Client: The site on this target has a tryptophan on a strand, a large flat aromatic surface for a binder to cover. The target is the cell division inhibitor SulA from Oceanospirillaceae, possibly one domain of it, and the binder is a 90-residue minibinder. I have two sequences to start from.
Target sequence: MIQVRNHRGRSHLGLLPKTENNQIHQKTTSAKADFGKITEIVTSSGELNDIPLLMPLLAQLSHEDRWFAWISPPVNLPRSLLENAGIDLSKVILLYPDAQHSVLHLAKKALSAGTCHAVISWAEEISEHEIKNLEQSAQLGRSNGILIRRRHHH
Starting binder sequence: MSPAFTEEQEEEMPEALGRFSYLYYLYKIKGEASEEELRERISKALKRFERFIEDEEELEEARSFLKNEPSPIDLLFLLMSFFRRLKRRR

Predicted complex (target, then binder):
Amino acid sequence: MIQVRNHRGRSHLGLLPKTENNQIHQKTTSAKADFGKITEIVTSSGELNDIPLLMPLLAQLSHEDRWFAWISPPVNLPRSLLENAGIDLSKVILLYPDAQHSVLHLAKKALSAGTCHAVISWAEEISEHEIKNLEQSAQLGRSNGILIRRRHHH
Amino acid sequence: MSPAFTEEQEEEMPEALGRFSYLYYLYKIKGEASEEELRERISKALKRFERFIEDEEELEEARSFLKNEPSPIDLLFLLMSFFRRLKRRR
Repeated sequence: MIQVRNHRGRSHLGLLPKTENNQIHQKTTSAKADFGKITEIVTSSGELNDIPLLMPLLAQLSHEDRWFAWISPPVNLPRSLLENAGIDLSKVILLYPDAQHSVLHLAKKALSAGTCHAVISWAEEISEHEIKNLEQSAQLGRSNGILIRRRHHH
Repeated sequence: MSPAFTEEQEEEMPEALGRFSYLYYLYKIKGEASEEELRERISKALKRFERFIEDEEELEEARSFLKNEPSPIDLLFLLMSFFRRLKRRR
């Protein structure tokens, strides 16, 4: 089984029809744009500990040349936990909403600013229309977004 | 741009932004820092780097923005934009 959806945009598509596979050198080269994507992670609790691969991913994303923005992360965010996981807090920008800045507003602003390569946001369910808007913001800022939301099933 | 910054200053800018955002978390979420301290630290950072803004209109806009007592979030974004412009200098 191959799960080659990742934030690096590396993918090997295996054997595709000749019209796409014979262009794989060009399409793979053309698909090197590793930005402008919004990935949604649905979790049962939203806590950092409930997503086993989240902490390694956060650590990896904190070692880029640009900033890594975190929007409305869980309030129980102990510094030692993050540092022990290998997260470079000097490259992380923590943003919390207020009366003038909603989670969605902050996400759009951080994604489009050009100063962040990645934005992770803890958010309630976001419509497909708003996800499309976030993708446009990520394209403008050459960044990628991760949305963490809690499953709302009974 | 001729290097308007020393290597030490360039290294300090990324850390300064991270430290200010963490201080904002301490202020907003933990209640362990004052808004006045946050504003003072951001203003000092802006003053330290404002001399590398050669466009007088940009400089005056930044000073006017600070006089309007912006929120800590707005200050963080201003500092982020300042860092971006310095990285884009030729």

Consultant: That tryptophan is the target's W67. Around it lie the strand residues V92 to L95, loops that include D65, K91, Y96 and D98, and a helix carrying L106, K109 and A110. In the starting model, the binder covers this surface with helix 1, roughly P14 to I29, and helix 4, roughly I73 to R84. Everything here, structures and outcomes alike, is computed by a structure prediction model; no experiment has checked it.

Client: Step 1 is the replacement L17K, on helix 1. What happens?

Consultant: The design is predicted to bind far worse, so the starting design remains the running best. L17 packs against the target's W67 and I93. With K17 the model no longer settles on a trustworthy pose, so no new contacts can be read. A likely reason is that a charged side chain suits this greasy spot poorly.

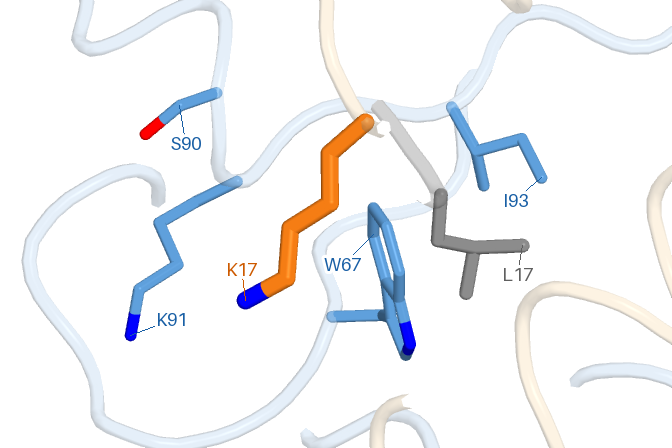
L17K on the binder, old side chain gray and new one orange, with the target's W67, S90, K91 and I93 in blue. These views use one predicted model apiece and draw its polar contacts as dashes; the text counts only contacts that most of the models share.

Client: Step 2 makes two replacements on helix 4, S81A and R84K. How does the pair do?

Consultant: It is predicted to bind better, and both replacements are carried forward. S81 has no steady contact with the target, and A81 only grazes T115. R84 hydrogen-bonds to the backbone of A113 and packs on G114 and T115; K84 keeps the packing but loses the hydrogen bond. Elsewhere, the binder's M80 gains W67 while L17 lets go of I93. These mixed changes don't explain the gain, and the two replacements can't be separated.

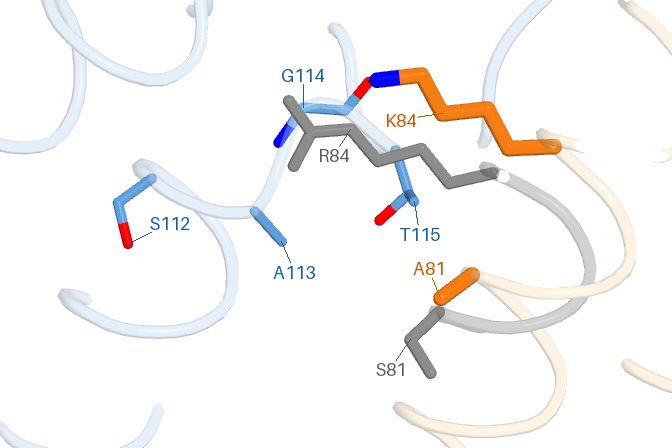
S81A and R84K on the binder, near the target's S112, A113, G114 and T115.

Client: Step 3 is I73F, at the start of helix 4. What does the larger ring do?

Consultant: With F73, the design is predicted to bind far worse, and the running best stands. I73 packs on the target's H101 and L106. After the replacement, no reliable placement emerges, so the ring's own contacts are unknown. Its extra bulk may be too much for the space I73 fills.

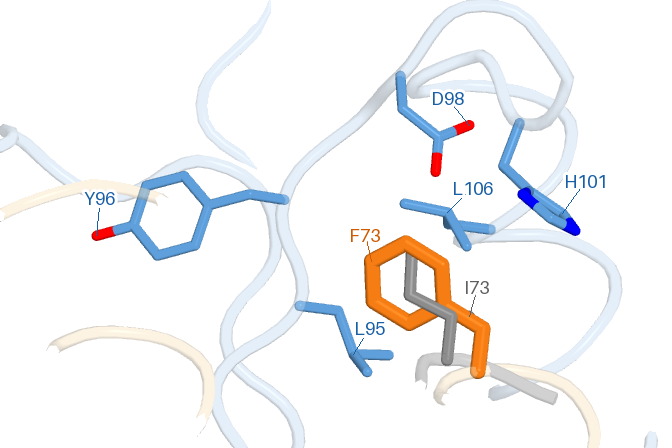
I73F on the binder, with the target's L95, Y96, D98, H101 and L106.

Client: Step 4 puts two aromatics on helix 1, E15Y and L17F. What is the result?

Consultant: Far worse predicted binding, so neither is kept. Before the change, E15 packs on the target's S90 and L17 on W67. Afterwards the model gives no dependable pose. Crowding from two bulkier side chains is a plausible cause, but the pair doesn't show which one matters.

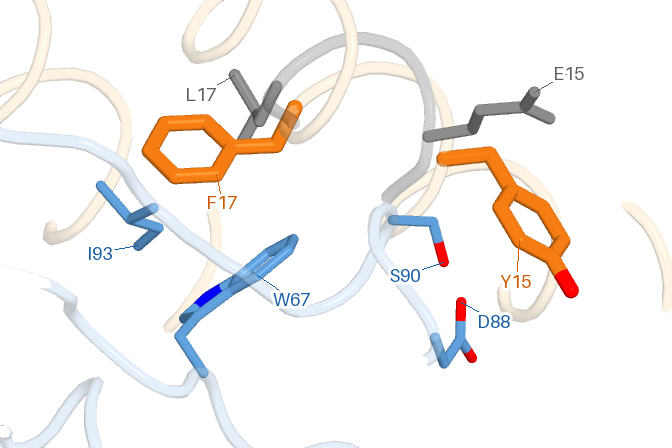
E15Y and L17F on the binder, facing the target's W67, D88, S90 and I93.

Client: Step 5 returns to position 73 with I73N. Does a polar side chain change the picture?

Consultant: Predicted binding is about the same, so the running best keeps I73. N73 still packs on the target's H101 and L106, and it adds hydrogen bonds to D98 and to the backbone of Y96. Y24 also gains packing on Y96, and L76 on L95. Asparagine offers polar groups that isoleucine lacks, but it gives up greasy surface, which may offset the gain.

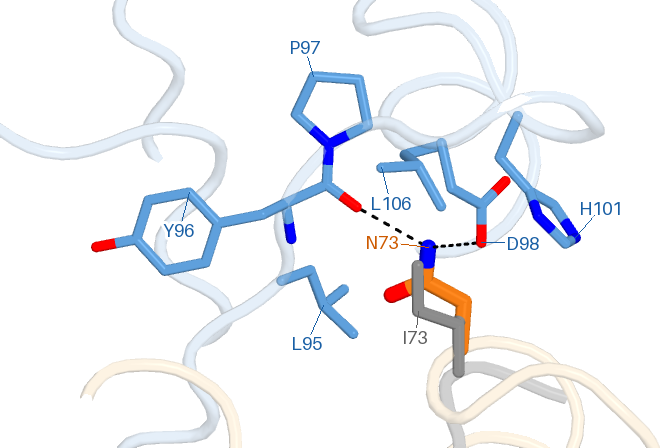
I73N on the binder, beside the target's L95, Y96, P97, D98, H101 and L106.

Client: Step 6 combines L17P on helix 1 with M80F on helix 4. How does that turn out?

Consultant: The double replacement is predicted to bind far worse and is dropped. L17 packs on the target's W67, and M80 on W67 and T115. Neither new side chain can be placed with confidence. Proline tends to disrupt a helix, which may be part of the trouble, though M80F could contribute too.

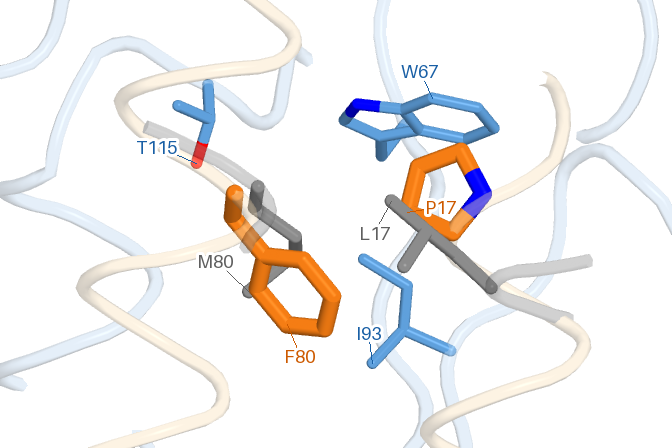
L17P and M80F on the binder, with the target's W67, I93 and T115.

Client: Step 7 changes helix 1 twice, with P14R and L17I. What do the predictions say?

Consultant: They say it binds better, and R14 and I17 both join the running best. P14 only brushes the target's W67 and S90. R14 packs on W67 and K91 and hydrogen-bonds to the backbone of D65, even though its positive charge sits close to that of K91. I17 stays packed on W67, as L17 was. Nearby, Y22 gains L94 and S21 loses it. The longer, polar arginine probably helps by reaching more of the target, but L17I isn't tested apart from it.

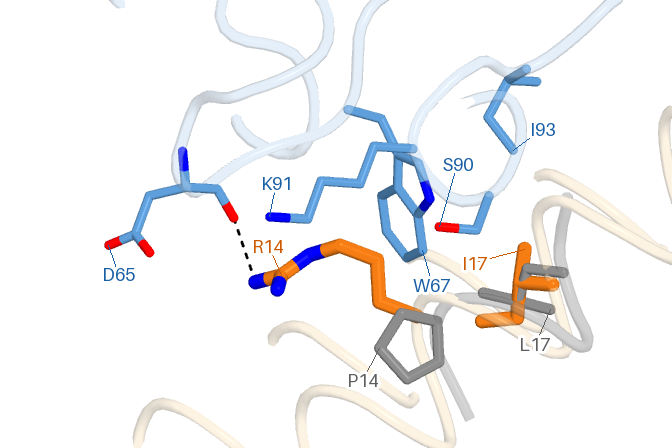
P14R and L17I on the binder, with the target's D65, W67, S90, K91 and I93.

Client: Step 8 works on helix 4, with F77Y and K84F. Where does it land?

Consultant: It is predicted to bind far worse, and the running best is unchanged. F77 packs on the target's L95, K109 and A110, whereas Y77 keeps only K109. F84 holds on to T115, as K84 did, and adds W67. R14 loses its hydrogen bond to the backbone of D65. Tyrosine's added hydroxyl may fit badly in the greasy place F77 occupies, but K84F came with it and shares the doubt.

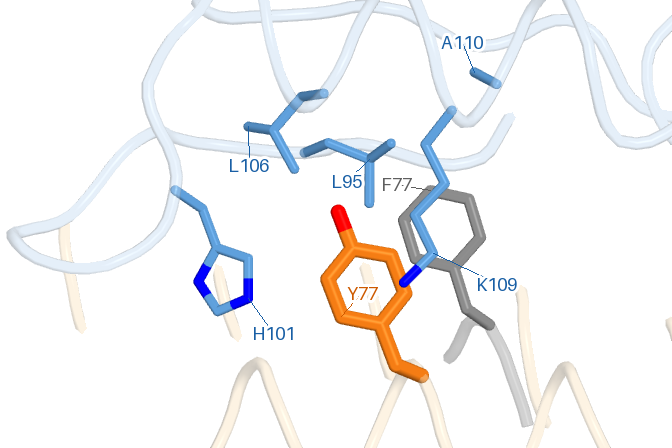
F77Y on the binder, against the target's L95, H101, L106, K109 and A110.

Client: Step 9 is G18V, on helix 1. What does a small greasy side chain do there?

Consultant: No real change in predicted binding, so G18 stays. The glycine lightly touches the target's W67, L89, S90, V92 and I93, while V18 packs properly on W67 and S90. S21 gains L94, but L76 loses I93. Those small gains and losses may simply cancel.

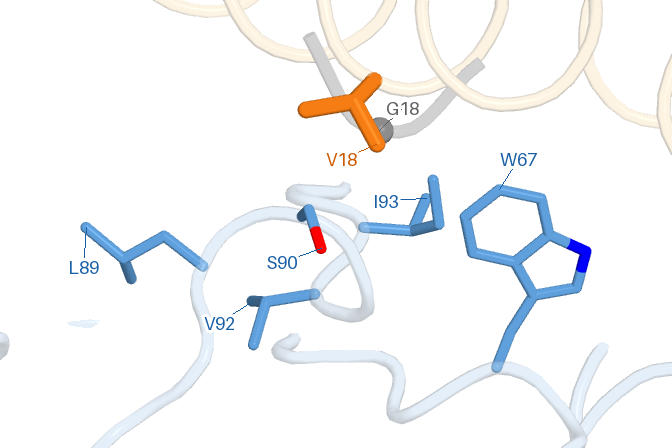
G18V on the binder, close to the target's W67, L89, S90, V92 and I93.

Client: Step 10 pairs G18F on helix 1 with I73L on helix 4. And the outcome?

Consultant: This pair is predicted to bind far worse and isn't kept. F18 packs on the target's L89, and L73 keeps the H101 and L106 contacts of I73. I17 gains I93, Y24 gains Y96, and F77 swaps A110 for L106. Most contacts survive or improve, so they don't account for the drop.

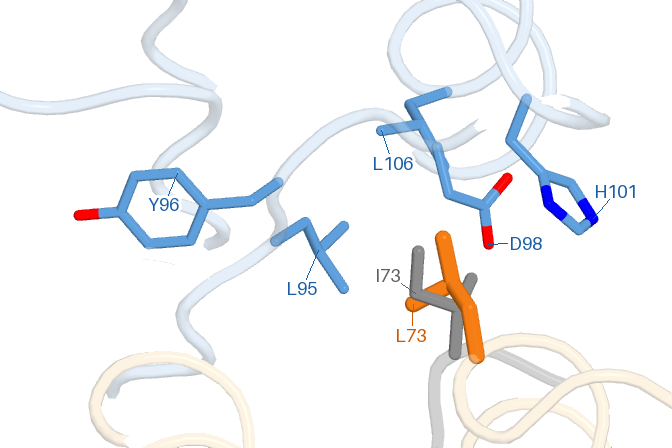
I73L on the binder, with the target's L95, Y96, D98, H101 and L106.

Client: Step 11 places isoleucine twice, with S21I on helix 1 and K84I on helix 4. How does it fare?

Consultant: Much worse, according to the predictions, so S21 and K84 remain. The binder also shifts on the target. S21 packs on I93 and hydrogen-bonds to the backbone of L94; I21 keeps only the packing, since its side chain can't hydrogen-bond. K84 packs on T115, but I84 meets R66 and W67 instead. R14 loses D65, W67 and K91. There are gains, including a salt bridge from K28 to D98, yet they don't rescue the design. That lost hydrogen bond may matter, but the shift and the second replacement blur the cause.

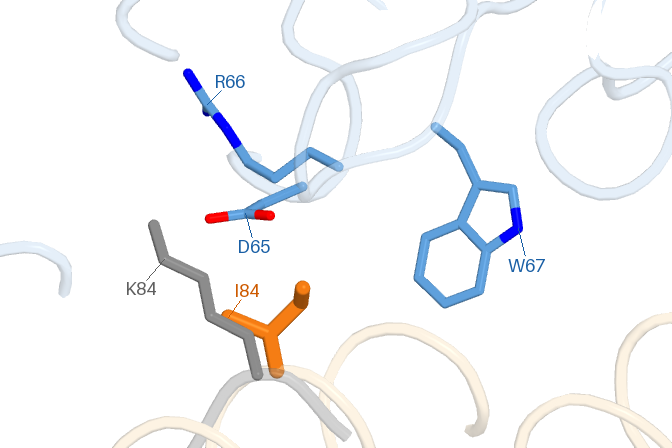
K84I, with the old binder laid onto the new pose, near the target's D65, R66 and W67.

Client: Step 12 is S21W by itself. What does a large aromatic do at that position?

Consultant: It is predicted to bind worse, and the running best keeps S21. W21 packs on the target's I93 and L95 but loses the hydrogen bond to the backbone of L94. Y22 gives up L94 and L76 gives up I93. The big side chain probably pushes its neighbors off their contacts.

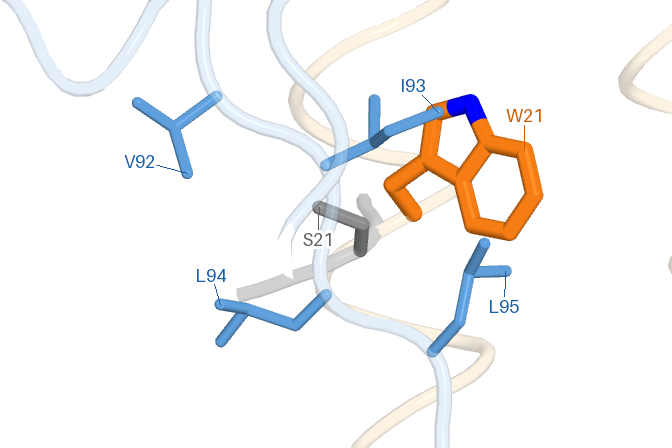
S21W on the binder, with the target's V92, I93, L94 and L95.

Client: Step 13 makes I73N once more, now in a running best that carries R14 and I17. What is the outcome this time?

Consultant: Here it is predicted to bind better, and N73 is carried forward. As in step 5, N73 packs on the target's H101 and L106 and hydrogen-bonds to D98 and to the backbone of Y96. Y24 and K28 now pack on Y96, and L76 on L95. In exchange, R14 loses its hydrogen bond to the backbone of D65, and Y22 loses L94. The added polar contacts likely help, though the contacts don't settle why the gain appears only in this background.

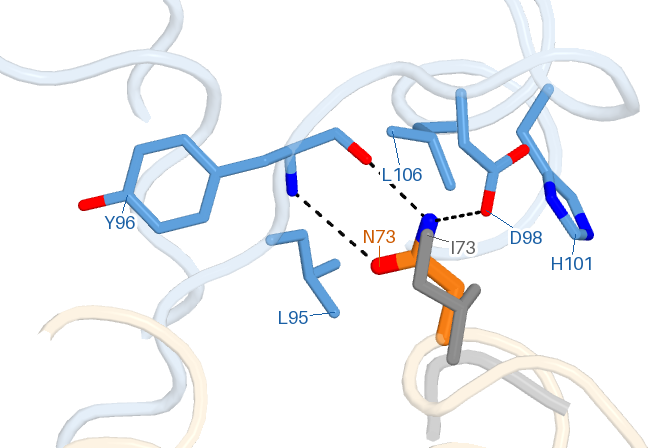
I73N in the later background, with the target's L95, Y96, D98, H101 and L106.

Client: Step 14 trims helix 1, with R14G and Y24F. What follows?

Consultant: Predicted binding gets worse, so both originals stay. R14 packs on the target's W67, S90 and K91, while G14 just grazes W67 and S90. Y24 packs on Y96, but F24 makes only light contact with it and L94. S21 gains L94, F77 loses L106, and K87 brings its positive charge near K91. Glycine has no side chain to cover the surface R14 covers, a likely part of the loss, although Y24F isn't ruled out.

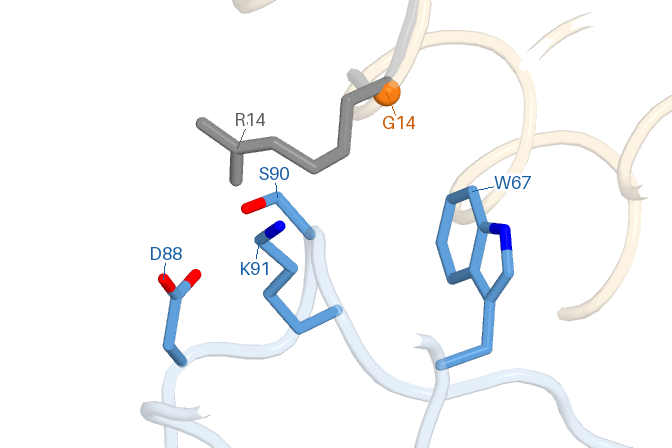
R14G on the binder, with the target's W67, D88, S90 and K91.

Client: Step 15 is R14W on helix 1 with F83G on helix 4. How does the model rank it?

Consultant: Far below the running best in predicted binding, so it is set aside. W14 makes plenty of contact, packing on the target's D65, R66, W67 and K91. F83 packs on W67, and G83 has no steady contact at all. Losing that aromatic ring is a reasonable suspect, but R14W changed at the same time.

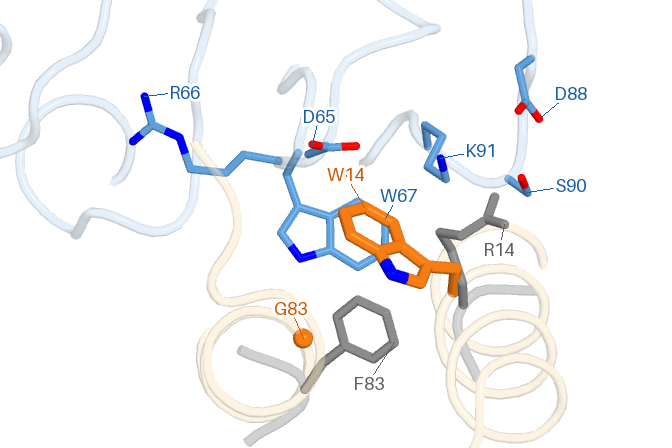
R14W and F83G on the binder, around the target's D65, R66, W67, D88, S90 and K91.

Client: Step 16 replaces two phenylalanines on helix 4, F77N and F83V. What comes of it?

Consultant: The design is predicted to bind far worse, and it sits on the target in a different pose. F77 packs on the target's L95, L106, K109 and A110; N77 merely brushes R79. F83 leaves W67, and V83 packs on V75 instead. A polar side chain probably can't replace F77's greasy contacts, but the pair shares the blame.

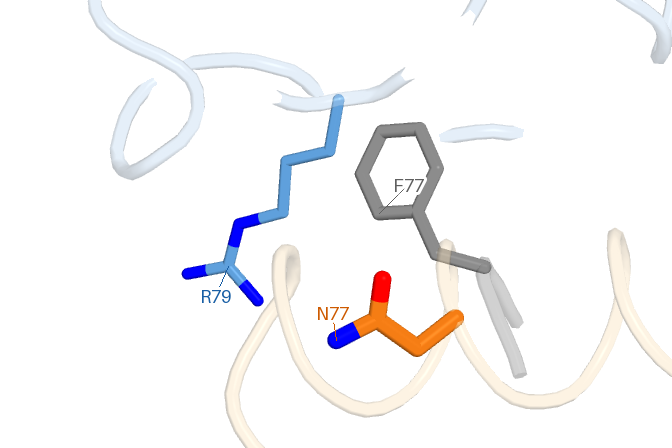
F77N, with the old binder laid onto the new pose, near the target's R79.

Client: So which design finishes as the overall best?

Consultant: The one from step 13. It carries P14R, L17I, I73N, S81A and R84K, and is predicted to bind far better than the starting design.
Final binder sequence: MSPAFTEEQEEEMREAIGRFSYLYYLYKIKGEASEEELRERISKALKRFERFIEDEEELEEARSFLKNEPSPNDLLFLLMAFFKRLKRRR

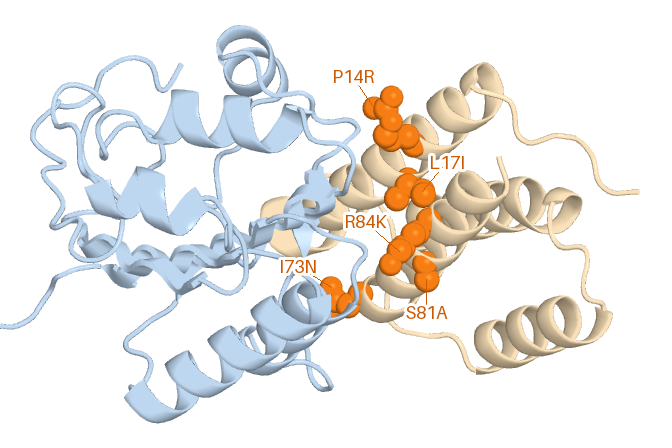
The whole final complex, target pale blue and binder pale orange, with the side chains that differ from the start as orange spheres.

Client: What does this target want from a binder?

Consultant: The predictions favor a greasy center with polar contacts around it. Over the target's W67, they favor leucine or isoleucine at position 17 and phenylalanine at 83. Lysine at 17 fails by itself; the other losing changes at 17 and 83 came in pairs, so they count as warnings only. F77 belongs against L95, L106, K109 and A110, and both pairs that replaced it fell far behind.

At the edges, polar side chains do well. N73 reaches D98 and the backbone of Y96, and is neutral or better depending on the background, while phenylalanine there is far worse. S21 is best left small and able to hydrogen-bond to the backbone of L94, as tryptophan alone does worse. R14 and K84 both arrived in winning pairs, and every pair that later replaced either one lost. Y25 spans V75, L77, L94 and Y96 in the final model, but was never varied.

What to avoid, then, is charge at position 17, large aromatics at 21 and 73, and, with less certainty, loss of the phenylalanines at 77 and 83. Position 18 tolerates valine without gaining from it.